# Designing an antibody Fv against a LAGLIDADG endonuclease

The target is a homing endonuclease LAGLIDADG domain-containing protein from the Parcubacteria group, possibly a single domain of it. The site is a lysine- and arginine-rich helix with its flanking loops.

Target sequence: MSAKQWNLAGTKATRLLQIISNKELALFGAALYWAEGSKRDFNFSNTDPAMITVFLKILRKIFNVQNDNIKISIRIYENLNQKACLRFWSKTTGIKLGRNTSINILRGSKYGKLQYGMCRIRVKRGGMLLKEFHAINKRISELI

Starting Fv: VH: EVQLVESGGGLVQPGGSLRLSCAASEFTISDYEMSWVRQAPGKGLEWVSVISTSDLTDYADSVKGRFTISRDSSKNTLYLQMNSLRAEDTAVYYCAREKPFVTFDYWGQGTLVTVSS VL: DIQMTQPPSPLFASVGDRVTITCRASQSVSGWLAWYQQKPGKAPKLLIYKASSLFSGVPSRFSGSGSETEFTLTISSLQPDDFATYYCQQDYNTFDTFGQGTKVEIK

Here is the predicted structure of the unmutated complex.
């Protein structure tokens, strides 16, 4: 895609979203959870730090989830530096990660693909939050 | 050239406090992870504390709750506040800079803390 | 936590000797291991990182090898400046754990 096409797409996006409402953020969070979240327990995972950042902002601002109730774990291949991965996701999430953080080690041949692995977000007593996201997504399906 | 200069060491009684400083030159301290590493007389190296580029901190179990690492970007200086000092805290305290995947590439010359009655 | 073990000090050697110093990790550190040199009254200096990468300005007579749990530092021809204590350090997980050091002394 040419530099001109990228610039045009950016201009269209700015016109579409001059500001973003709390309702729009709630819908975006529910859509992200629909795509990347677990069905049985509240569990959201992704390798993209921008997506993790956006999702956490939505949880904090729209669903009033306190940092003390957010639990982060990571999933990384064995050849990756564990300390570097924890530092990266700590910076991304704004949550201290250290020696007590759960790390899932993957064996195998996927070296070089996921520089810092995958971040997993859980929420203490997240069952109500899970139900809220399901209800929003169900309501969307009913209205369309 | 990168330089790290520690200060603030000295003789202190058990239960006392000291604040160590580490002045950095030729680099911006907030762009790097910074650590304190200590060495008791005649002993090996022991990591003490770290502050990340996002100001997240961690501590060795032996000092957790007693020591506080911090930095002041406007003075380009790292600090270690040491409270409730014990005889086993007697050591030379080094500050060290860390780059991801390279570990401690530059060290200061250290400052001696002696904790005795 | 990962414990790093080095053989008992001292290691006696003469100028010109090939010297090897070993370091064992209690569990795999996947090659995330560094070596430091320290002389009395001086701060440690980084020699090797990532098990085998030579840090800038370090003489080529120093080399590192190993993976997982067993690592070596080699000095191909010992020079007078090389009598010092050598520490290994794992850089794999959240605590930067050091070995207890191996002192290289004149025979």
């Amino acid at each position: 895609m040419s530099a001109k096409q990228w610039n045009l797409a950016g201009t269209k996006a700015t016109r579409l979203l001059q500001i973003i409402s709390n309702k729009e953020l709630a819908l975006f969070g529910a859509a992200l959870y629909w795509a990347e979240g677990s069905k049985r327990d509240f569990n959201f995972s992704n390798t993209d730090p921008a997506m993790i950042t956006v999702f956490l902002k939505i949880l904090r601002k729209i669903f009033n989830v306190q940092n003390d109730n957010i639990k982060i774990s990571i999933r990384i291949y064995e050849n990756l530096n564990q300390k570097a991965c924890l530092r990266f996701w700590s910076k991304t999430t704004g949550i201290k990660l250290g020696r007590n953080t759960s790390i899932n080690i993957l064996r195998g041949s996927k070296y070089g693909k996921l520089q810092y692995g995958m971040c997993r977000i859980r929420v203490k007593r997240g069952g109500m939050l899970l139900k809220e996201f399901h209800a929003i997504n169900k309501r969307i399906s009913e209205l369309i | 050239e990168v330089q790290l200069v520690e200060s603030g060491g000295g003789l202190v009684q058990p239960g006392g406090s000291l604040r160590l400083s580490c002045a950095a030159s030729e680099f911006t301290i907030s762009d790097y992870e910074m650590s304190w590493v200590r060495q008791a007389p005649g002993k090996g190296l022991e990591w003490v504390s770290v502050i990340s580029t996002s100001d997240l901190t961690d501590y060795a179990d032996s000092v957790k709750g007693r020591f506080t690492i911090s930095r002041d970007s406007s003075k380009n200086t790292l600090y270690l506040q040491m409270n409730s000092l014990r005889a086993e805290d007697t050591a030379v305290y080094y500050c060290a800079r860390e780059k991801p995947f390279v570990t401690f590439d530059y060290w200061g010359q250290g400052t001696l803390v002696t904790v005795s009655s | 936590d990962i414990q790093m073990t080095q053989p008992p000090s001292p290691l006696f050697a003469s100028v010109g000797d090939r010297v090897t110093i070993t370091c064992r990790a209690s569990q795999s550190v996947s090659g995330w291991l560094a070596w430091y040199q320290q002389k009395p009254g001086k701060a440690p200096k980084l020699l090797i990182y990532k098990a085998s990468s030579l840090f800038s300005g370090v003489p080529s007579r120093f080399s590192g090898s190993g993976s997982e749990t067993e690592f070596t530092l080699t000095i191909s021809s010992l020079q007078p400046d090389d009598f010092a204590t050598y520490y290994c350090q794992q850089d794999y997980n959240t605590f930067d754990t050091f070995g207890q050091g191996t002192k290289v002394e004149i025979k």

Numbering is sequential along each chain. Binder residues are marked HC (heavy chain) or LC (light chain), and unmarked residues are the target's. The structures are modeled, so every binding effect is a prediction, not a measurement. Each design is compared with the incumbent, the best so far.

## HC Thr53→Phe, LC Trp32→Tyr, LC Asn93→Asp

Q: Are these replacements positive, negative or null for predicted affinity?

A: Strongly negative, most likely. Originally, HC Thr53 grazes Lys91, LC Trp32 meets Asn79 and Asn81, and LC Asn93 rests against Gln82. The variant cannot be placed reliably, so contacts identify no culprit.

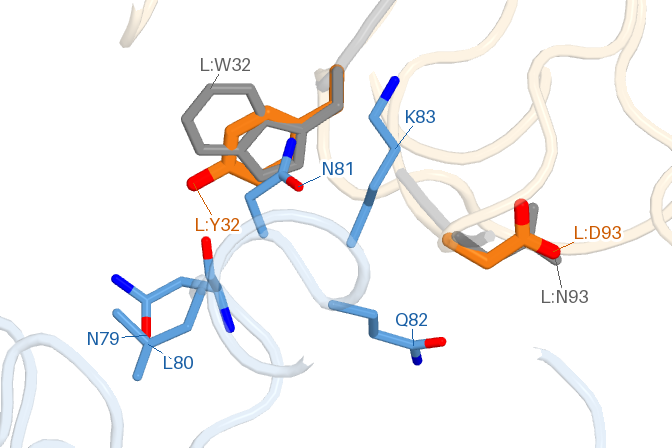
LC Trp32→Tyr and LC Asn93→Asp overlaid on the earlier pose near Asn79, Asn81 and Gln82, with old side chains gray, new ones orange and target residues blue. Throughout, dashed lines are the polar contacts of just the one model drawn; the text follows the consensus of the predictions, so the two can differ.

## HC Thr53→Ser

Q: Is this a gain or a loss for predicted binding?

A: Seemingly a wash. Both side chains only brush Lys91, so threonine's methyl group probably contributes little. The starting design remains the incumbent.

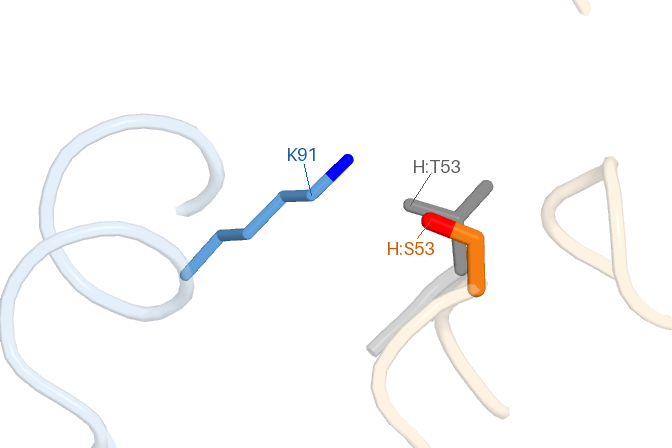
HC Thr53→Ser beside Lys91.

## HC Asp58→Trp

Q: Can this be regarded as beneficial for target engagement?

A: Yes, greatly so in the model. Aspartate hardly reaches Lys96, whereas tryptophan lies against Arg87, Ser90 and Lys96 and hydrogen-bonds to the Leu97 backbone. Its broad ring plausibly suits the long hydrocarbon stems of these basic residues. Arg87 also gains packing from HC Val50 and a salt bridge from HC Glu98. This design becomes the incumbent.

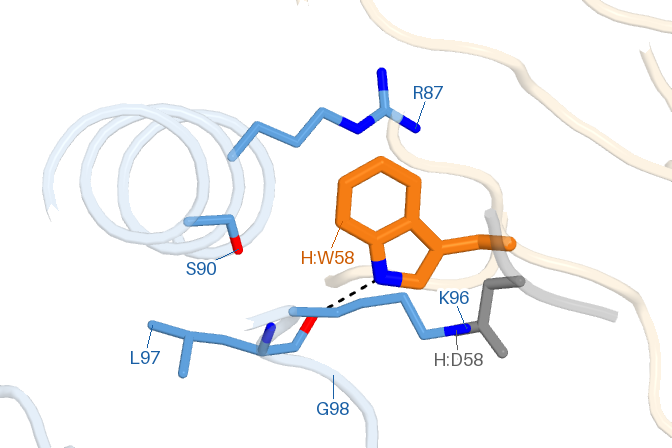
HC Asp58→Trp among Arg87, Ser90, Lys96 and Leu97.

## HC Val50→Thr, HC Thr53→Gly, LC Tyr92→Ala

Q: How do these rate for predicted affinity?

A: Strongly negative, most likely. In the incumbent, HC Val50 contacts Arg87, HC Thr53 skims Lys91, and LC Tyr92 hydrogen-bonds with Glu78, Gln82 and Lys83. Lost packing may matter, but the variant's pose is too uncertain to assign blame.

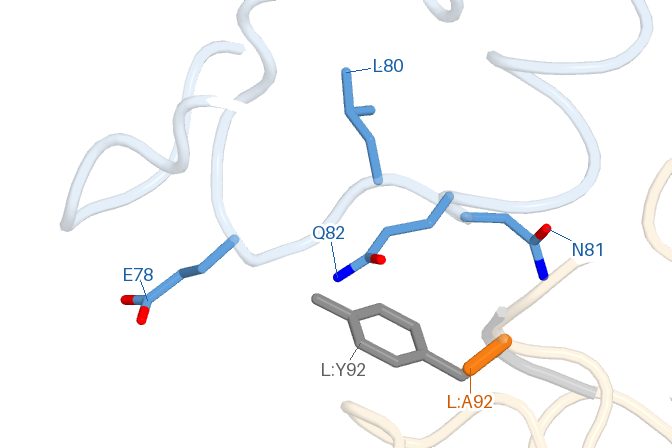
LC Tyr92→Ala near Glu78, Asn81 and Gln82.

## LC Asp91→Asn

Q: Would you expect a gain or a loss for binding?

A: Seemingly neither. The backbone hydrogen bond to Asn81 survives, while the salt bridge to Lys83 goes, as do the HC Val50 and HC Glu98 contacts with Arg87. Other acidic neighbors may satisfy Lys83. The incumbent stays.

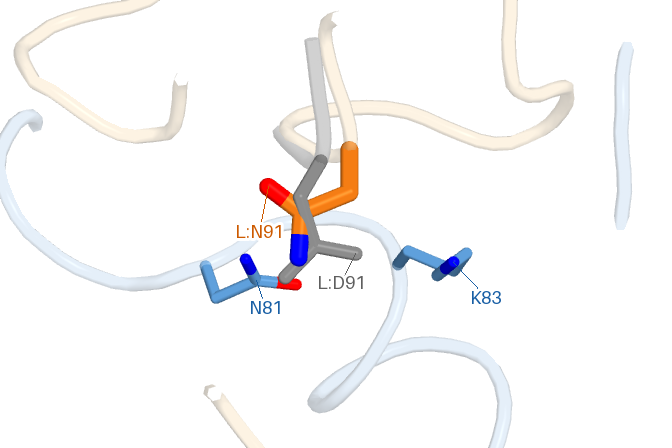
LC Asp91→Asn beside Asn81 and Lys83.

## LC Ser30→His, LC Asp91→Asn, LC Asp96→Ala

Q: Can these be regarded as beneficial for engagement?

A: No, they are predicted to be detrimental. Histidine reaches Glu78, which serine only skirts, but both LC aspartates give up their salt bridges to Lys83, leaving a hydrogen bond from LC Asn91. Removing both charges may be too much, though histidine's effect is not isolated.

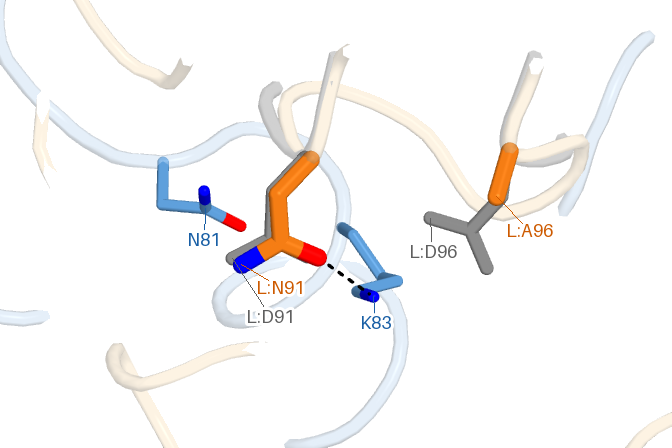
LC Asp91→Asn and LC Asp96→Ala near Asn81 and Lys83.

## HC Leu56→Phe, LC Asp91→Asn

Q: Is this pair positive, negative or null for computed affinity?

A: Positive, most likely. Leucine contacts Ser90, while phenylalanine also covers Gly94, Ile95 and Lys96. LC Asn91 again forgoes the Lys83 salt bridge. Since that replacement alone is neutral, the ring's wider coverage probably explains the gain. Both enter the incumbent.

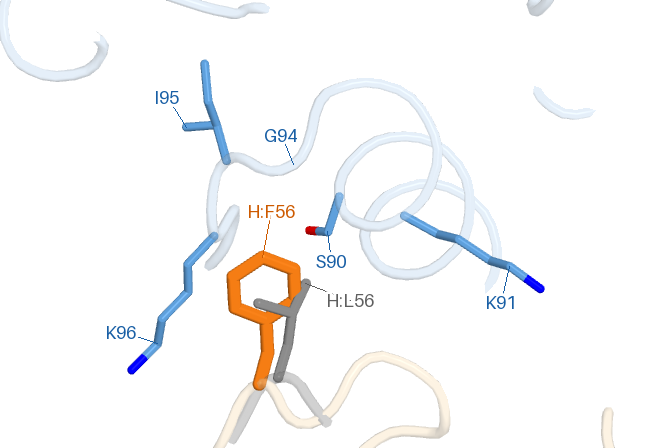
HC Leu56→Phe beside Ser90, Gly94, Ile95 and Lys96.

## HC Trp58→Asp

Q: Is this a gain or a loss for modeled binding?

A: Seemingly a loss. Aspartate forms a salt bridge with Arg99, but LC Asp1 loses its own, and tryptophan's contacts with Arg87, Lys96 and Leu97 disappear. Charge appears a poor substitute for the ring.

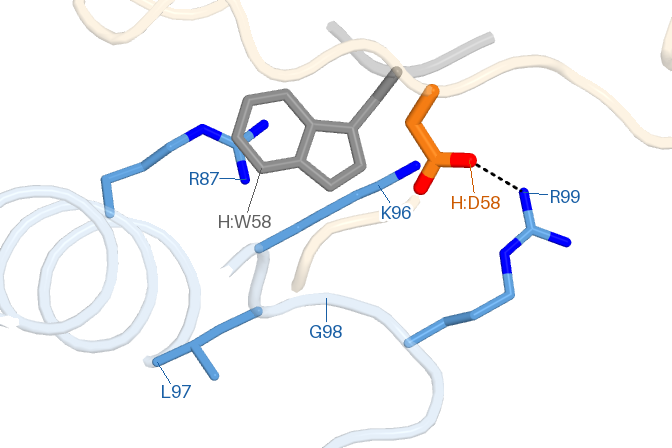
HC Trp58→Asp near Arg87, Lys96, Leu97 and Arg99.

## HC Ser52→Glu, HC Glu98→Asp

Q: Can these be regarded as beneficial for engagement?

A: No, they are predicted to be inconsequential. HC Glu52 forms a salt bridge with Arg87, which serine scarcely reaches, and HC Asp98 keeps the bridge to Lys83. HC Trp58, however, loses its Arg87 packing and Leu97 hydrogen bond, settling against Leu97 and Gly98. These changes may cancel, and the incumbent stays.

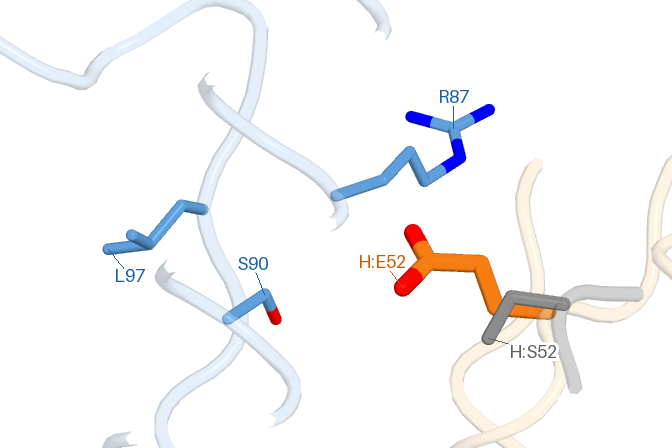
HC Ser52→Glu near Arg87, Ser90 and Leu97.

## HC Phe56→Asp

Q: How does this rate for predicted affinity?

A: Strongly negative, most likely. Aspartate keeps Lys96 but abandons Ser90, Gly94 and Ile95, and HC Trp58 loses its hydrogen bond to Leu97. A short, charged side chain apparently cannot cover this patch.

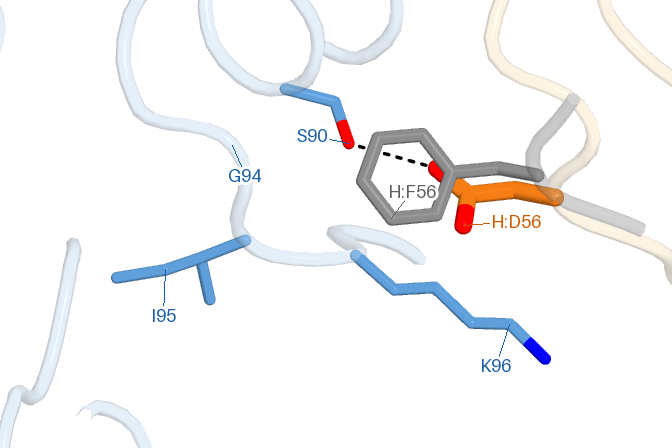
HC Phe56→Asp beside Ser90, Gly94, Ile95 and Lys96.

## HC Asp105→Ala, LC Asn93→Tyr, LC Thr94→Leu

Q: Do these amount to a gain or a loss for predicted binding?

A: Seemingly a gain. LC Tyr93 rests against Gln82, which the incumbent's asparagine only grazes. LC Leu94 trades threonine's hydrogen bond with Arg87 for packing against Leu86 and Gly98, while HC Val50 and HC Glu98 regain Arg87. HC position 105 makes no lasting contact either way. Added nonpolar contact may help, but no single replacement can be credited. All three join the incumbent.

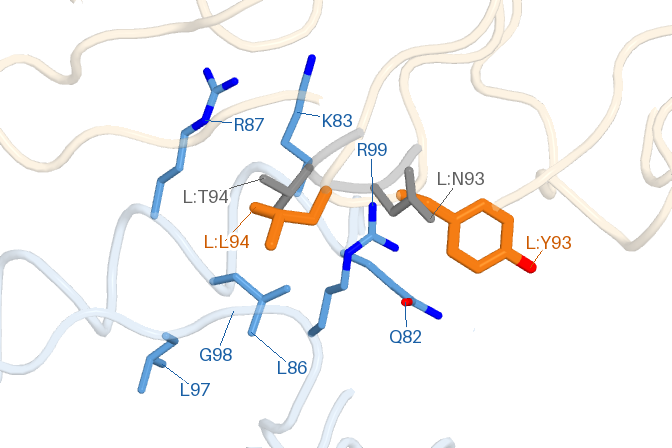
LC Thr94→Leu and LC Asn93→Tyr near Gln82, Leu86, Arg87 and Gly98.

## HC Phe56→Glu

Q: Can this be regarded as beneficial for engagement?

A: No, the model finds it detrimental. Glutamate retains Ser90 but loses Gly94, Ile95 and Lys96, again suggesting a preference for nonpolar coverage. Elsewhere, LC Glu68 comes near the like-charged Glu78.

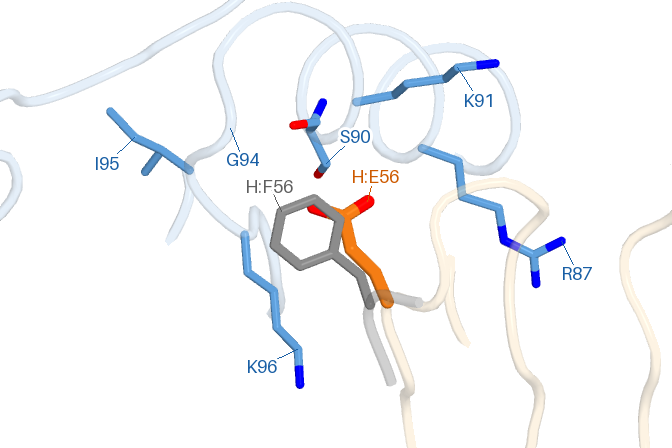
HC Phe56→Glu beside Ser90, Gly94, Ile95 and Lys96.

## LC Tyr92→Met

Q: Is this positive, negative or null for predicted affinity?

A: Null, most likely. Methionine drops tyrosine's other contacts with Glu78, Asn81 and Gln82 but preserves the backbone-to-backbone hydrogen bonds with Gln82 and Lys83. Those may matter more than the ring. The incumbent keeps tyrosine.

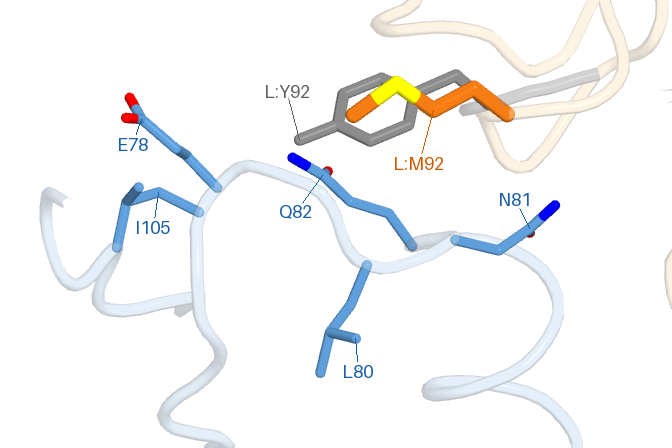
LC Tyr92→Met near Glu78, Asn81 and Gln82.

## HC Thr57→Asp, HC Phe101→Thr

Q: Would you expect a gain or a loss for binding?

A: Seemingly a wash. HC Asp57 keeps the backbone hydrogen bond to Lys96 and adds a salt bridge. HC Thr101 loses the ring's contacts with Asn81, Ala84 and Tyr116, though HC Pro100 now meets Ala84. The effects may offset each other, and neither replacement is kept.

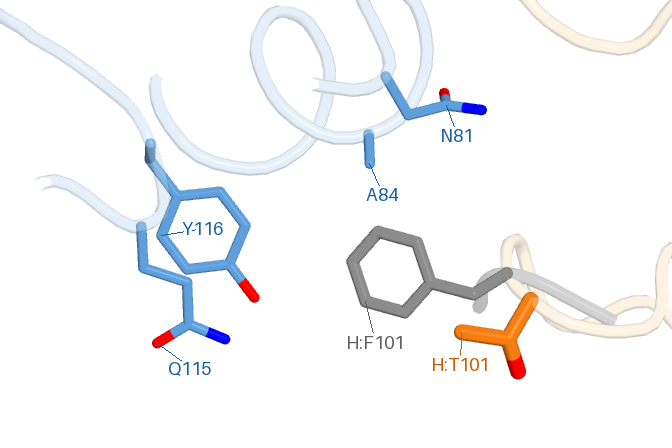
HC Phe101→Thr near Asn81, Ala84 and Tyr116.

## HC Glu33→Tyr, LC Phe95→Asp

Q: Can these be regarded as beneficial for engagement?

A: No, they are predicted to be detrimental. HC Tyr33 still contacts Arg87 but cannot form glutamate's salt bridge. LC Asp95 exchanges packing against Arg99 for a salt bridge, while LC Asp1 loses its own. Either replacement could be responsible.

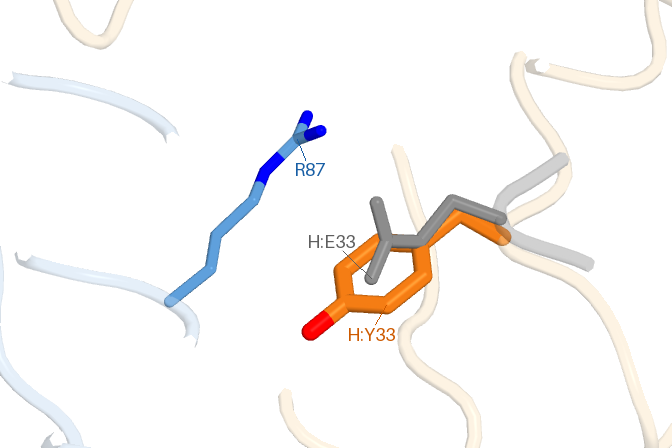
HC Glu33→Tyr beside Arg87.

## LC Trp32→Tyr

Q: How does this rate for predicted affinity?

A: Null, most likely. Either ring hydrogen-bonds to the Asn79 backbone and lies against Asn81. This suggests that tyrosine alone does not explain the first design's poor showing, although the background differs. The incumbent stays.

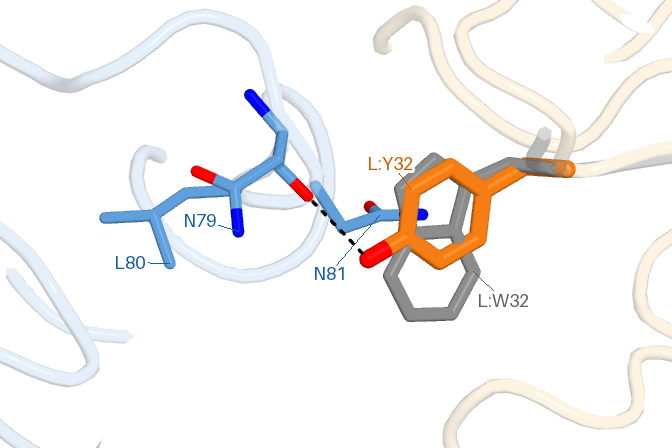
LC Trp32→Tyr beside Asn79 and Asn81.

## What the target wants

The best design carries HC Leu56→Phe, Asp58→Trp and Asp105→Ala, with LC Asp91→Asn, Asn93→Tyr and Thr94→Leu. It has a confidently modeled interface and is predicted to bind far better than the start.

Final Fv: VH: EVQLVESGGGLVQPGGSLRLSCAASEFTISDYEMSWVRQAPGKGLEWVSVISTSDFTWYADSVKGRFTISRDSSKNTLYLQMNSLRAEDTAVYYCAREKPFVTFAYWGQGTLVTVSS VL: DIQMTQPPSPLFASVGDRVTITCRASQSVSGWLAWYQQKPGKAPKLLIYKASSLFSGVPSRFSGSGSETEFTLTISSLQPDDFATYYCQQNYYLFDTFGQGTKVEIK

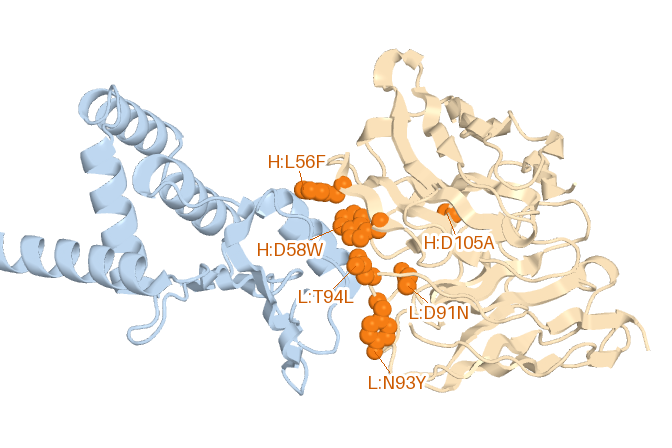
The final complex, with the target pale blue, the binder pale orange and side chains differing from the start as orange spheres.

The predictions most clearly favor aromatic coverage in the second HC binding loop: HC Trp58 against Arg87 and Lys96, and HC Phe56 across Ser90 and Gly94 to Lys96. They also favor LC Tyr93 against Gln82 and LC Leu94 against Leu86, though only as tested together with HC Ala105.

Acidic partners complete the modeled interface: HC Glu33 and HC Glu98 for Arg87, HC Glu98 and LC Asp96 for Lys83, and HC Asp61 and LC Asp1 for Arg99. LC position 92 supplies backbone hydrogen bonds with either tyrosine or methionine, and LC position 32 accepts tryptophan or tyrosine.

The predictions argue against acids at HC position 56, aspartate at HC position 58 and, more tentatively, neutralizing both LC aspartates beside Lys83. Basic as this site is, designs that add a salt bridge at the expense of aromatic packing bring no predicted gain.